Client: I have a nanobody design against an HTH arsR-type domain-containing protein from Micrococcales.

The target sequence is: MVFGANPLRGAIIRLLALNPEGMTSGAIQRELNTTYQTVFRHLQEMESTGIVTSDAGEKRQGQRVIYVLDSSALRAALHGYEAYLLGG

The starting nanobody is: QVQLVESGGGVVQAGGSLRLSCAASGSISNAVYEAWYRQAPGNVRRLVAAISSTEDITNYEDSVRGRFTISRDNAENTVSLQMNSLKPEDTAIYYCNVFNPKEFPSLTSGSWGQGTQVTVSS

Predicted starting complex, target first:
């Protein structure tokens, strides 16, 4: 990415876009060949934006959390970022 | 640090209306993206409507388009969601979210409210 963004976060978003029903953190970890701790940290931070969402609040301990891309939220954020770059 | 408080939820009959309000405090003046999300039981939280604070551009989930209206009151530092023609399918916890788009490359620094329950009975 040319904007100084974290490349792993972009890869996570792309992977979730390709898997619209969602993925567990373990599946994301395996696809991106990285550590659980790293994937989990990124997912938690990205979830604050609403661009990545999950069913974590619906899960009991030990149940696997499903992470999903909200493509409408992604598009809205990209539009806002474009406006910011252009002087908005 | 932005603190968000939702209000206006409740129980309403199908076909009725509710107006949700999100009051923001703290350093929101640089935020250019404000949104309402909802979460039904057993589902992920999903975008309902978003408004850009810079250009007043709005986006709506297809299922609420024409029935819900997002609006901003800059003087009161609030964002509202007017919900008309409510259906049982609209039953969910509604959440307010603020995200500064300049943080997009890092994909961090969003803020959530605690949520307000909307229940639409048939």
């Amino acid at each position: 990415m040319v904007f100084g963004a974290n490349p792993l976060r972009g890869a996570i978003i792309r992977l979730l876009a390709l898997n619209p029903e969602g993925m567990t953190s373990g599946a994301i970890q395996r696809e991106l060949n990285t550590t659980y701790q790293t994937v989990f940290r990124h997912l938690q931070e990205m979830e604050s934006t609403g661009i990545v969402t999950s069913d974590a609040g619906e899960k009991r301990q030990g149940q696997r959390v499903i992470y999903v891309l909200d493509s409408s939220a992604l598009r809205a954020a990209l539009h806002g970022y474009e406006a910011y770059l252009l002087g908005g | 640090q932005v603190q968000l408080v939702e209000s206006g939820g409740g129980v309403v009959q199908a076909g009725g209306s509710l107006r949700l309000s999100c009051a923001a405090s703290g350093s929101i003046s640089n935020a250019v993206y404000e949104a309402w999300y909802r979460q039904a039981p057993g589902n992920v939280r999903r975008l309902v409507a978003a408004i850009s604070s810079t250009e007043d551009i709005t986006n709506y989930e297809d299922s609420v388009r024409g029935r819900f209206t997002i609006s901003r009151d800059n003087a009161e530092n609030t964002v509202s969601l007017q919900m008309n023609s409510l259906k049982p399918e609209d039953t969910a916890i509604y959440y307010c979210n603020v995200f500064n788009p300049k943080e997009f490359p890092s994909l961090t620094s969003g803020s959530w409210g605690q949520g307000t329950q909307v229940t639409v009975s048939s």

How does it sit?

Consultant: It uses both its framework and CDR3. Numbering sequentially along each chain, framework residues Y37, R45, L47 and W112 form hydrogen bonds with the target. In CDR3, N97 bonds to the backbone of target S48, while F104 rests in a hydrophobic patch of target I51, L74, A77, L78 and Y81. All structures and effects here come from computational predictions assessed at the interface, not from measurements.

Client: What happens with A31G and T54R in the nanobody?

Consultant: Predicted affinity is higher, and this variant becomes the baseline. Position 31 in CDR1 has no steady contact either way, and R54 in CDR2 lies against target G88 as threonine did. Elsewhere, binder Y33 replaces F99 against target A77, and binder N59 reaches target A76. Neither substitution can be credited alone.

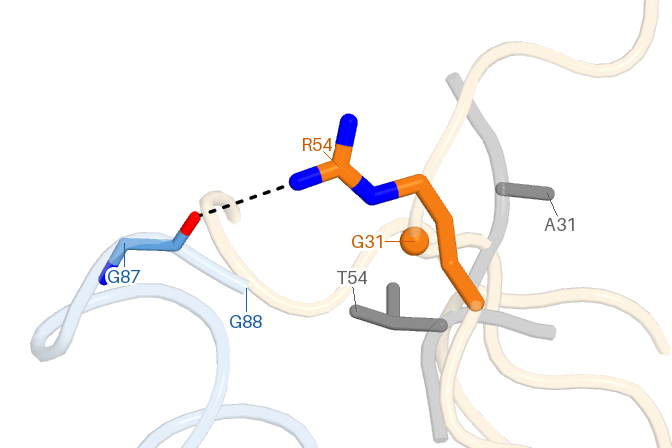
T54R and A31G with target G87 and G88, showing old side chains in gray, new ones in orange and target residues in blue. Dashes in these pictures mark polar contacts in a single prediction; only those that persist from model to model count as bonds in the text.

Client: What about S52G, N59R and G110P?

Consultant: The set is computed to be strongly unfavorable, with no reliable placement on the target. In the baseline, CDR2 residues S52 and N59 graze target G80 and contact A76, respectively, while the G110 backbone in CDR3 bonds to target S48. Proline restricts the backbone and lacks an amide hydrogen, which might disturb that arrangement, but the other substitutions could also contribute.

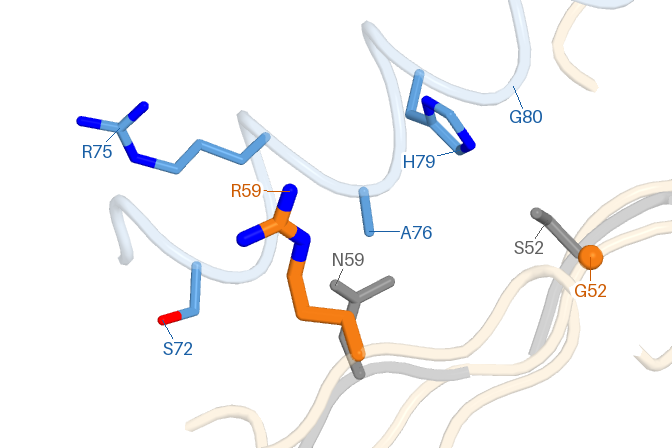
N59R and S52G with target S72, A76, H79 and G80.

Client: And R54T with T108Q?

Consultant: Predicted affinity is much lower, and no dependable pose emerges. R54 had contacted target G88, and T108 in CDR3 had rested on target E45. Since the starting design docks with T54, suspicion falls on the longer glutamine, though that is an inference.

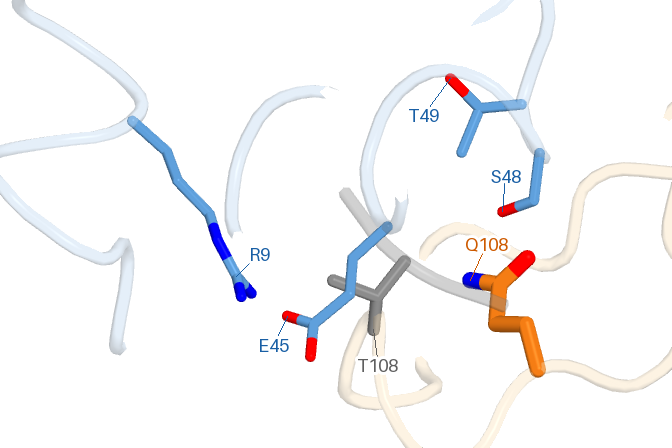
T108Q, overlaid on the earlier design's pose, with target R9, E45, S48 and T49.

Client: How do S53Y and L107F fare?

Consultant: They lower predicted affinity. Position 53 in CDR2 loses its faint touch on target A83. In CDR3, F107 keeps leucine's contacts with target R9, I13 and M46 and adds I51, but binder G110 loses its bond to target S48, and binder Y33 leaves target A77. The larger ring may displace its neighbors.

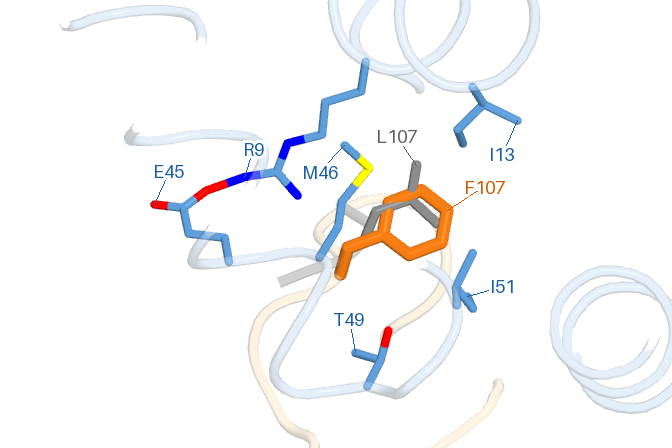
L107F with target R9, I13, M46 and I51.

Client: What do N97T and L107Q do?

Consultant: Computed affinity falls sharply, and the complex has no trustworthy pose. N97 had bonded to the backbone of target S48, and L107 had nestled against target R9, I13 and M46. Threonine may not reach that backbone, and glutamine brings a polar amide to a largely greasy surface. Either could be responsible.

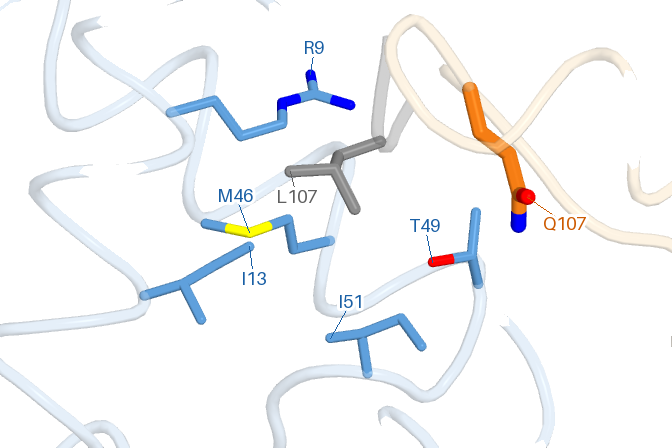
L107Q with target R9, I13, M46, T49 and I51.

Client: What about T108G alone?

Consultant: It is computed to be unfavorable. Threonine sits against target E45, whereas glycine only skims E45, S48 and T49. Among other shifts, binder L107 loses target I13, so the threonine side chain probably helps seat this stretch of CDR3.

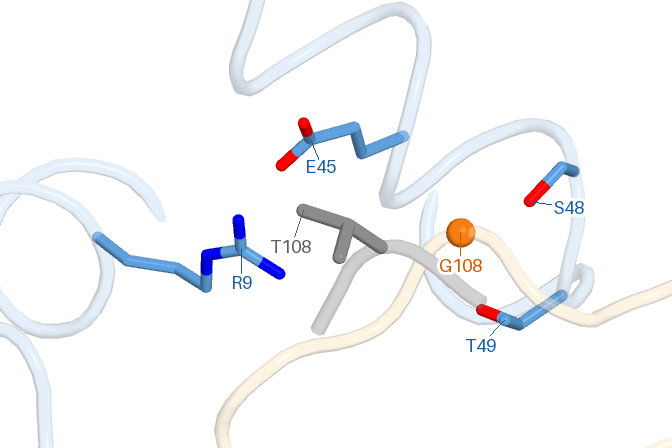
T108G with target R9, E45, S48 and T49.

Client: And Y33K, F99Y and P105D together?

Consultant: Predicted affinity is far lower, with no convincing pose. In the baseline, Y33 in CDR1 covers target A76 and A77, while in CDR3, F99 meets target T49 and P105 meets target F3 and Y81. Adding charges and a hydroxyl along this mostly nonpolar face plausibly makes it costlier to bury.

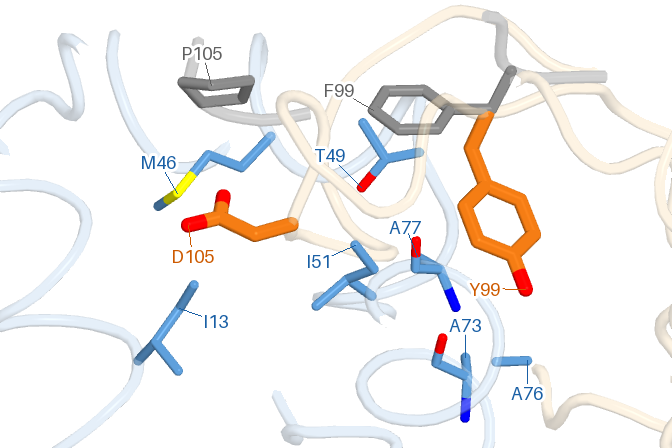
P105D and F99Y, overlaid on the earlier design's pose, with target residues including T49, I51 and A77.

Client: How about Y33I, P105L and L107G?

Consultant: This combination is computed to be favorable and becomes the baseline. I33 keeps target A76 but releases A77, and L105 trades target F3 for A5 while retaining Y81. G107 gives up leucine's packing and takes over from binder S106 in making a backbone hydrogen bond to target R9. The F104 backbone also bonds to R9, although its ring leaves Y81, and binder F99 gains target I51 and A77. Removing proline and adding glycine may let the loop settle differently, but the individual effects are unresolved.

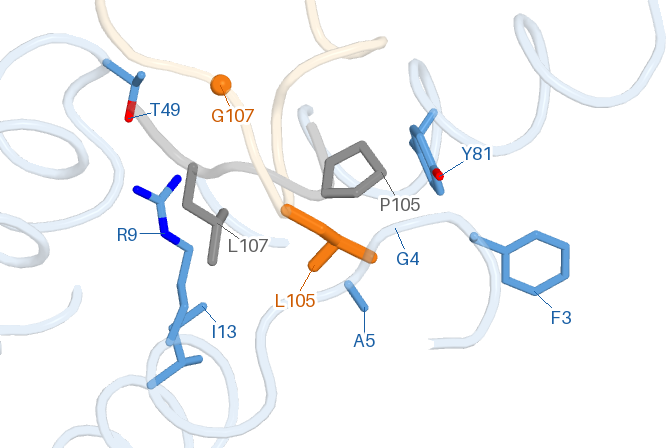
P105L and L107G with target F3, A5, R9 and Y81.

Client: What comes of I33Q, F99V and E103R?

Consultant: Predicted affinity is essentially unchanged, so the baseline stays. Q33 only brushes the target around A76, the smaller V99 keeps target T49 but loses I51 and A77, and position 103 in CDR3 loses a marginal contact with target R9. New packing by binder Y37, R54 and N59 may offset these and other losses.

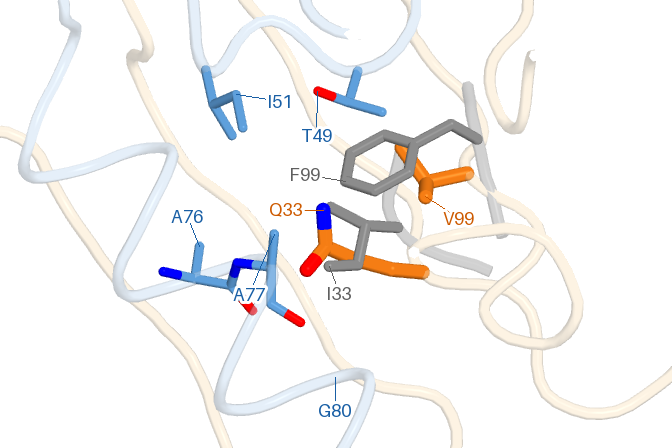
F99V and I33Q with target T49, I51, A76, A77 and G80.

Client: And T58L alone?

Consultant: Predicted affinity is higher, and L58 joins the baseline. Threonine at this CDR2 position has no steady contact, while leucine lies against target A76 and H79. Its longer, nonpolar side chain seems suited to the methyl group and ring on this helix. Binder Y37 also gains target A73 while losing its bond to the target G50 backbone.

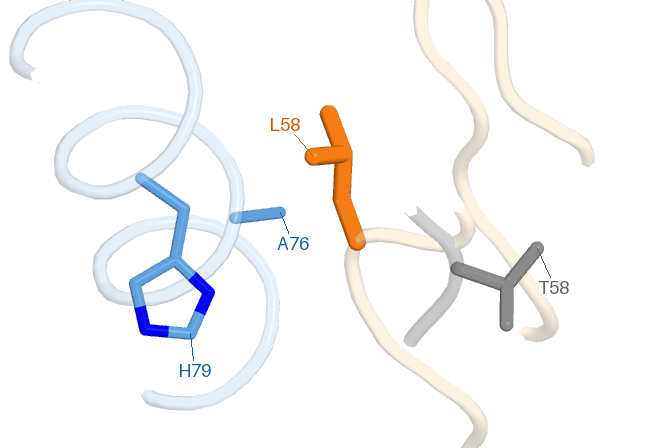
T58L, with the old binder overlaid on the new pose, beside target A76 and H79.

Client: What about N97L, K102M and G110L?

Consultant: Together they are computed to be very unfavorable, and no credible pose results. Previously, N97 bonded to target S48, K102 in CDR3 leaned on target Y84, and G110 skirted target S48 and T49. Leucine cannot make asparagine's side-chain bond, and it might crowd position 110.

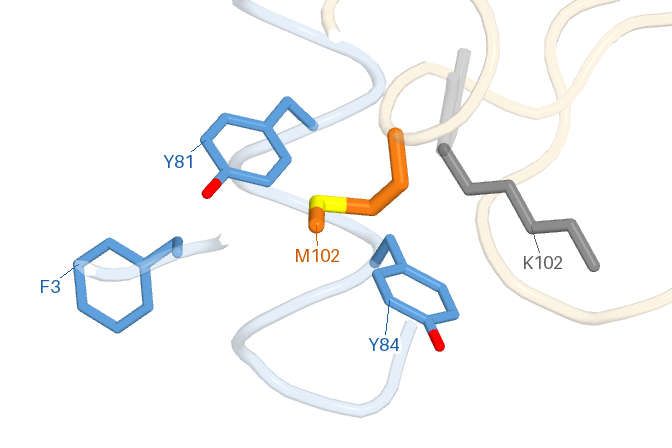
K102M with target F3, Y81 and Y84.

Client: What does N97L do by itself?

Consultant: Predicted affinity is again much lower. Leucine contacts target T49, but the hydrogen bond to the S48 backbone disappears. Binder Y37 also loses its bond to target T49, and binder F104 loses target I13. Because leucine and asparagine are similar in size, the polar amide appears to be what matters. This substitution could by itself account for much of the previous result.

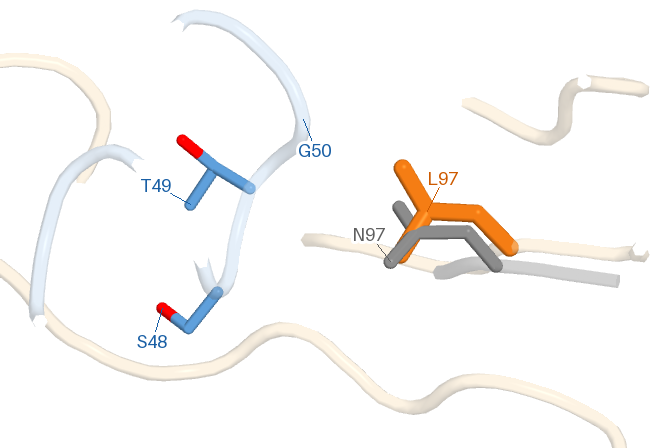
N97L with target S48, T49 and G50.

Client: How do F104Y and G110N fare?

Consultant: They are computed to be highly unfavorable, and the nanobody docks differently. F104 had fitted among target I13, I51, L74 and L78. Y104 instead meets target P7, L8, A11 and L32 and bonds to the backbone of target N33. Position 110 leaves target S48 and T49 to bond with R14. The original hydrophobic patch may not accept a hydroxyl, although tyrosine's effect is not isolated.

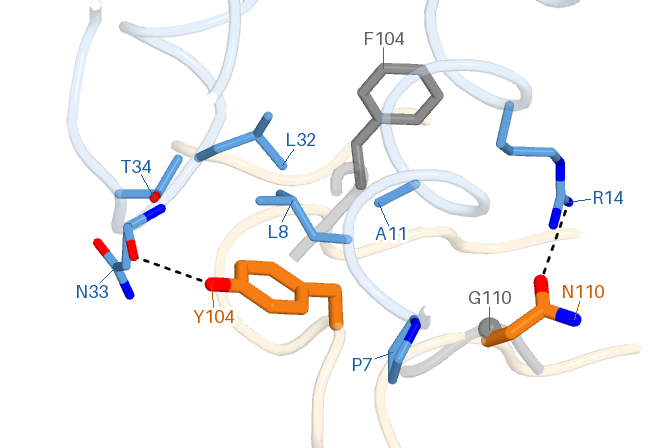
F104Y and G110N, with the old binder overlaid on the new pose, beside target P7, L8, A11, R14, L32 and N33.

Client: And L58T with S111N?

Consultant: The pair lowers predicted affinity. Position 58 loses target A76 and H79, while position 111 only grazes target S48 with either side chain. Given the effect of T58L alone, removing leucine is the likelier cause.

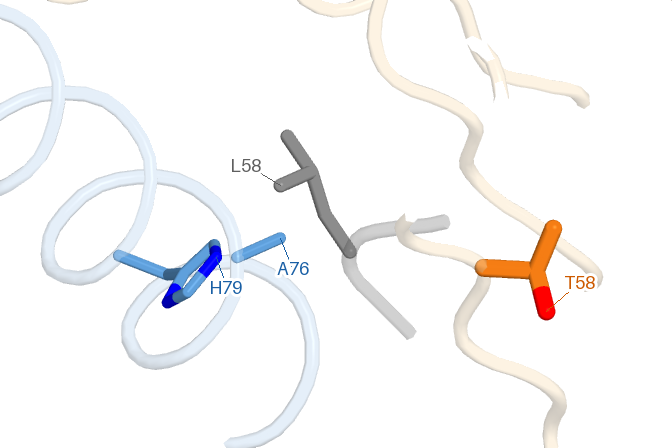
L58T with target A76 and H79.

Client: What happens with P101W?

Consultant: This CDR3 substitution is computed to be unfavorable. Tryptophan keeps proline's contacts with target G80 and Y81 and adds Y84, with further gains elsewhere. However, binder F104 loses target I13, and binder W112 loses its bond to the target E47 backbone. The added bulk, or the loss of proline's rigidity, may unsettle more valuable contacts.

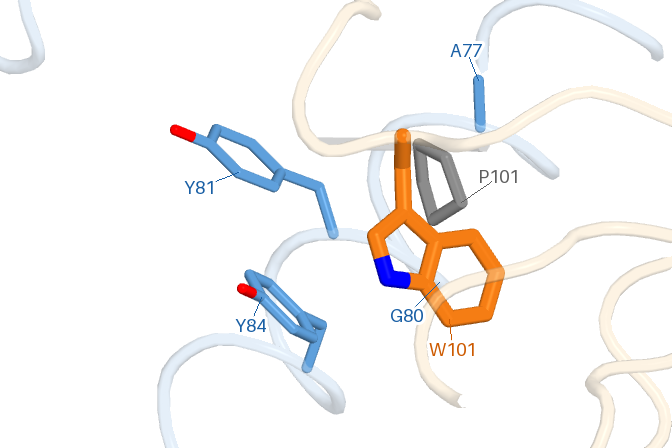
P101W with target A77, G80, Y81 and Y84.

Client: How about R54T, K102V and T108G?

Consultant: Predicted affinity is lower. T54 and V102 still meet target G88 and Y84, respectively, but G108 hardly reaches target E45. Binder L105 gains a backbone bond to target N6 and loses Y81. The result agrees with T108G alone, without clearing the other substitutions.

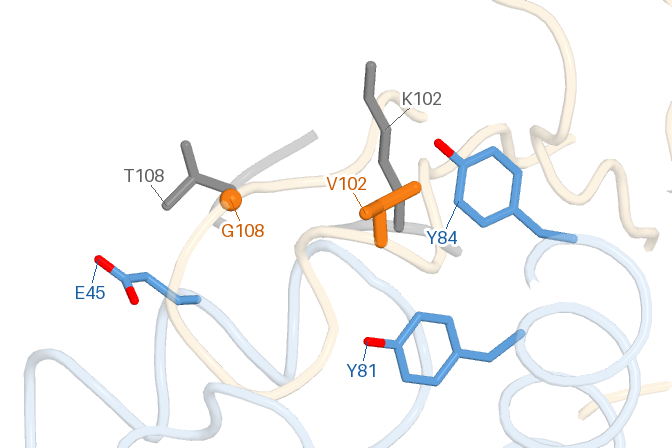
K102V and T108G with target E45, Y81 and Y84.

Client: And K102R with L105I?

Consultant: The variant has lower predicted affinity. Arginine preserves the contact with target Y84, while isoleucine keeps target Y81 but loses A5. Binder W112 also loses its bond to target E47. Branching closer to the backbone may fit position 105 less well, though arginine could share the responsibility.

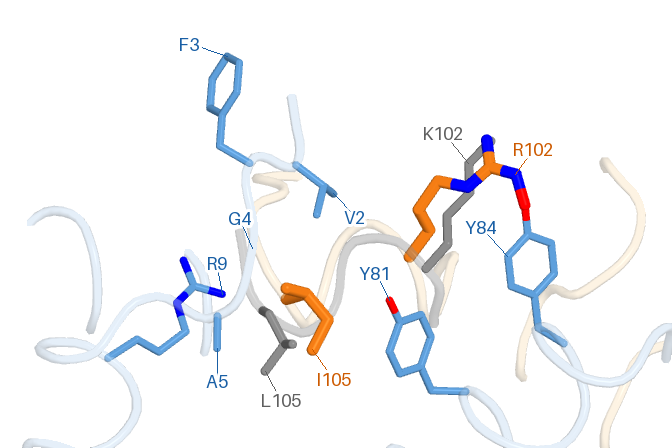
L105I and K102R with target F3, A5, Y81 and Y84.

Client: Which design comes out best overall?

Consultant: The one carrying A31G, Y33I, T54R, T58L, P105L and L107G. Its predicted affinity is much higher than the starting design's, and its interface is modelled with moderate confidence.

Its sequence is: QVQLVESGGGVVQAGGSLRLSCAASGSISNGVIEAWYRQAPGNVRRLVAAISSREDILNYEDSVRGRFTISRDNAENTVSLQMNSLKPEDTAIYYCNVFNPKEFLSGTSGSWGQGTQVTVSS

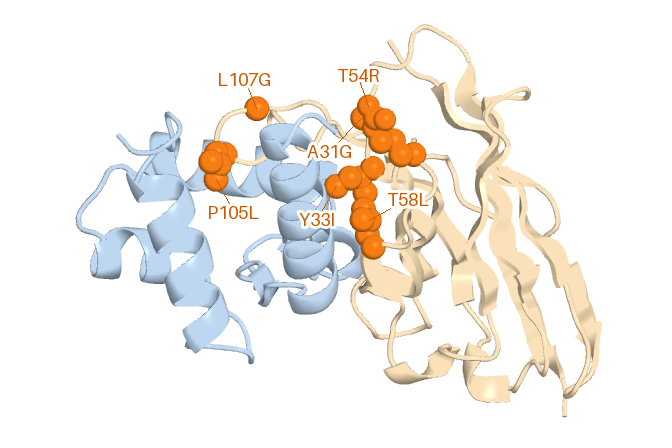
The whole final complex, with the target in pale blue, the binder in pale orange and side chains that differ from the start as orange spheres.

Client: So what does this target want from a binder?

Consultant: The predictions favor hydrogen bonds along the target's backbone, combined with nonpolar packing on its helices. Framework residues Y37, R45, R46, L47 and W112 supply much of the bonding. Single substitutions give the clearest preferences: asparagine at 97 for the target S48 backbone, leucine at 58 for target A76 and H79, and threonine over glycine at 108 for target E45. Proline at 101 is also favored over tryptophan.

Combined substitutions suggest, less firmly, keeping phenylalanine at 104 among target I13, I51, L74 and L78, with isoleucine at 33, leucine at 105 and glycine at 107, in a design whose CDR3 backbone bonds to target R9. The predictions argue against replacing the amide at 97 with a nonpolar group and, more tentatively, against charges at 33 and 105, a hydroxyl at 104 or replacing glycine at 110. They also give no support to large rings at 101 or 107, where the added contacts come with losses elsewhere.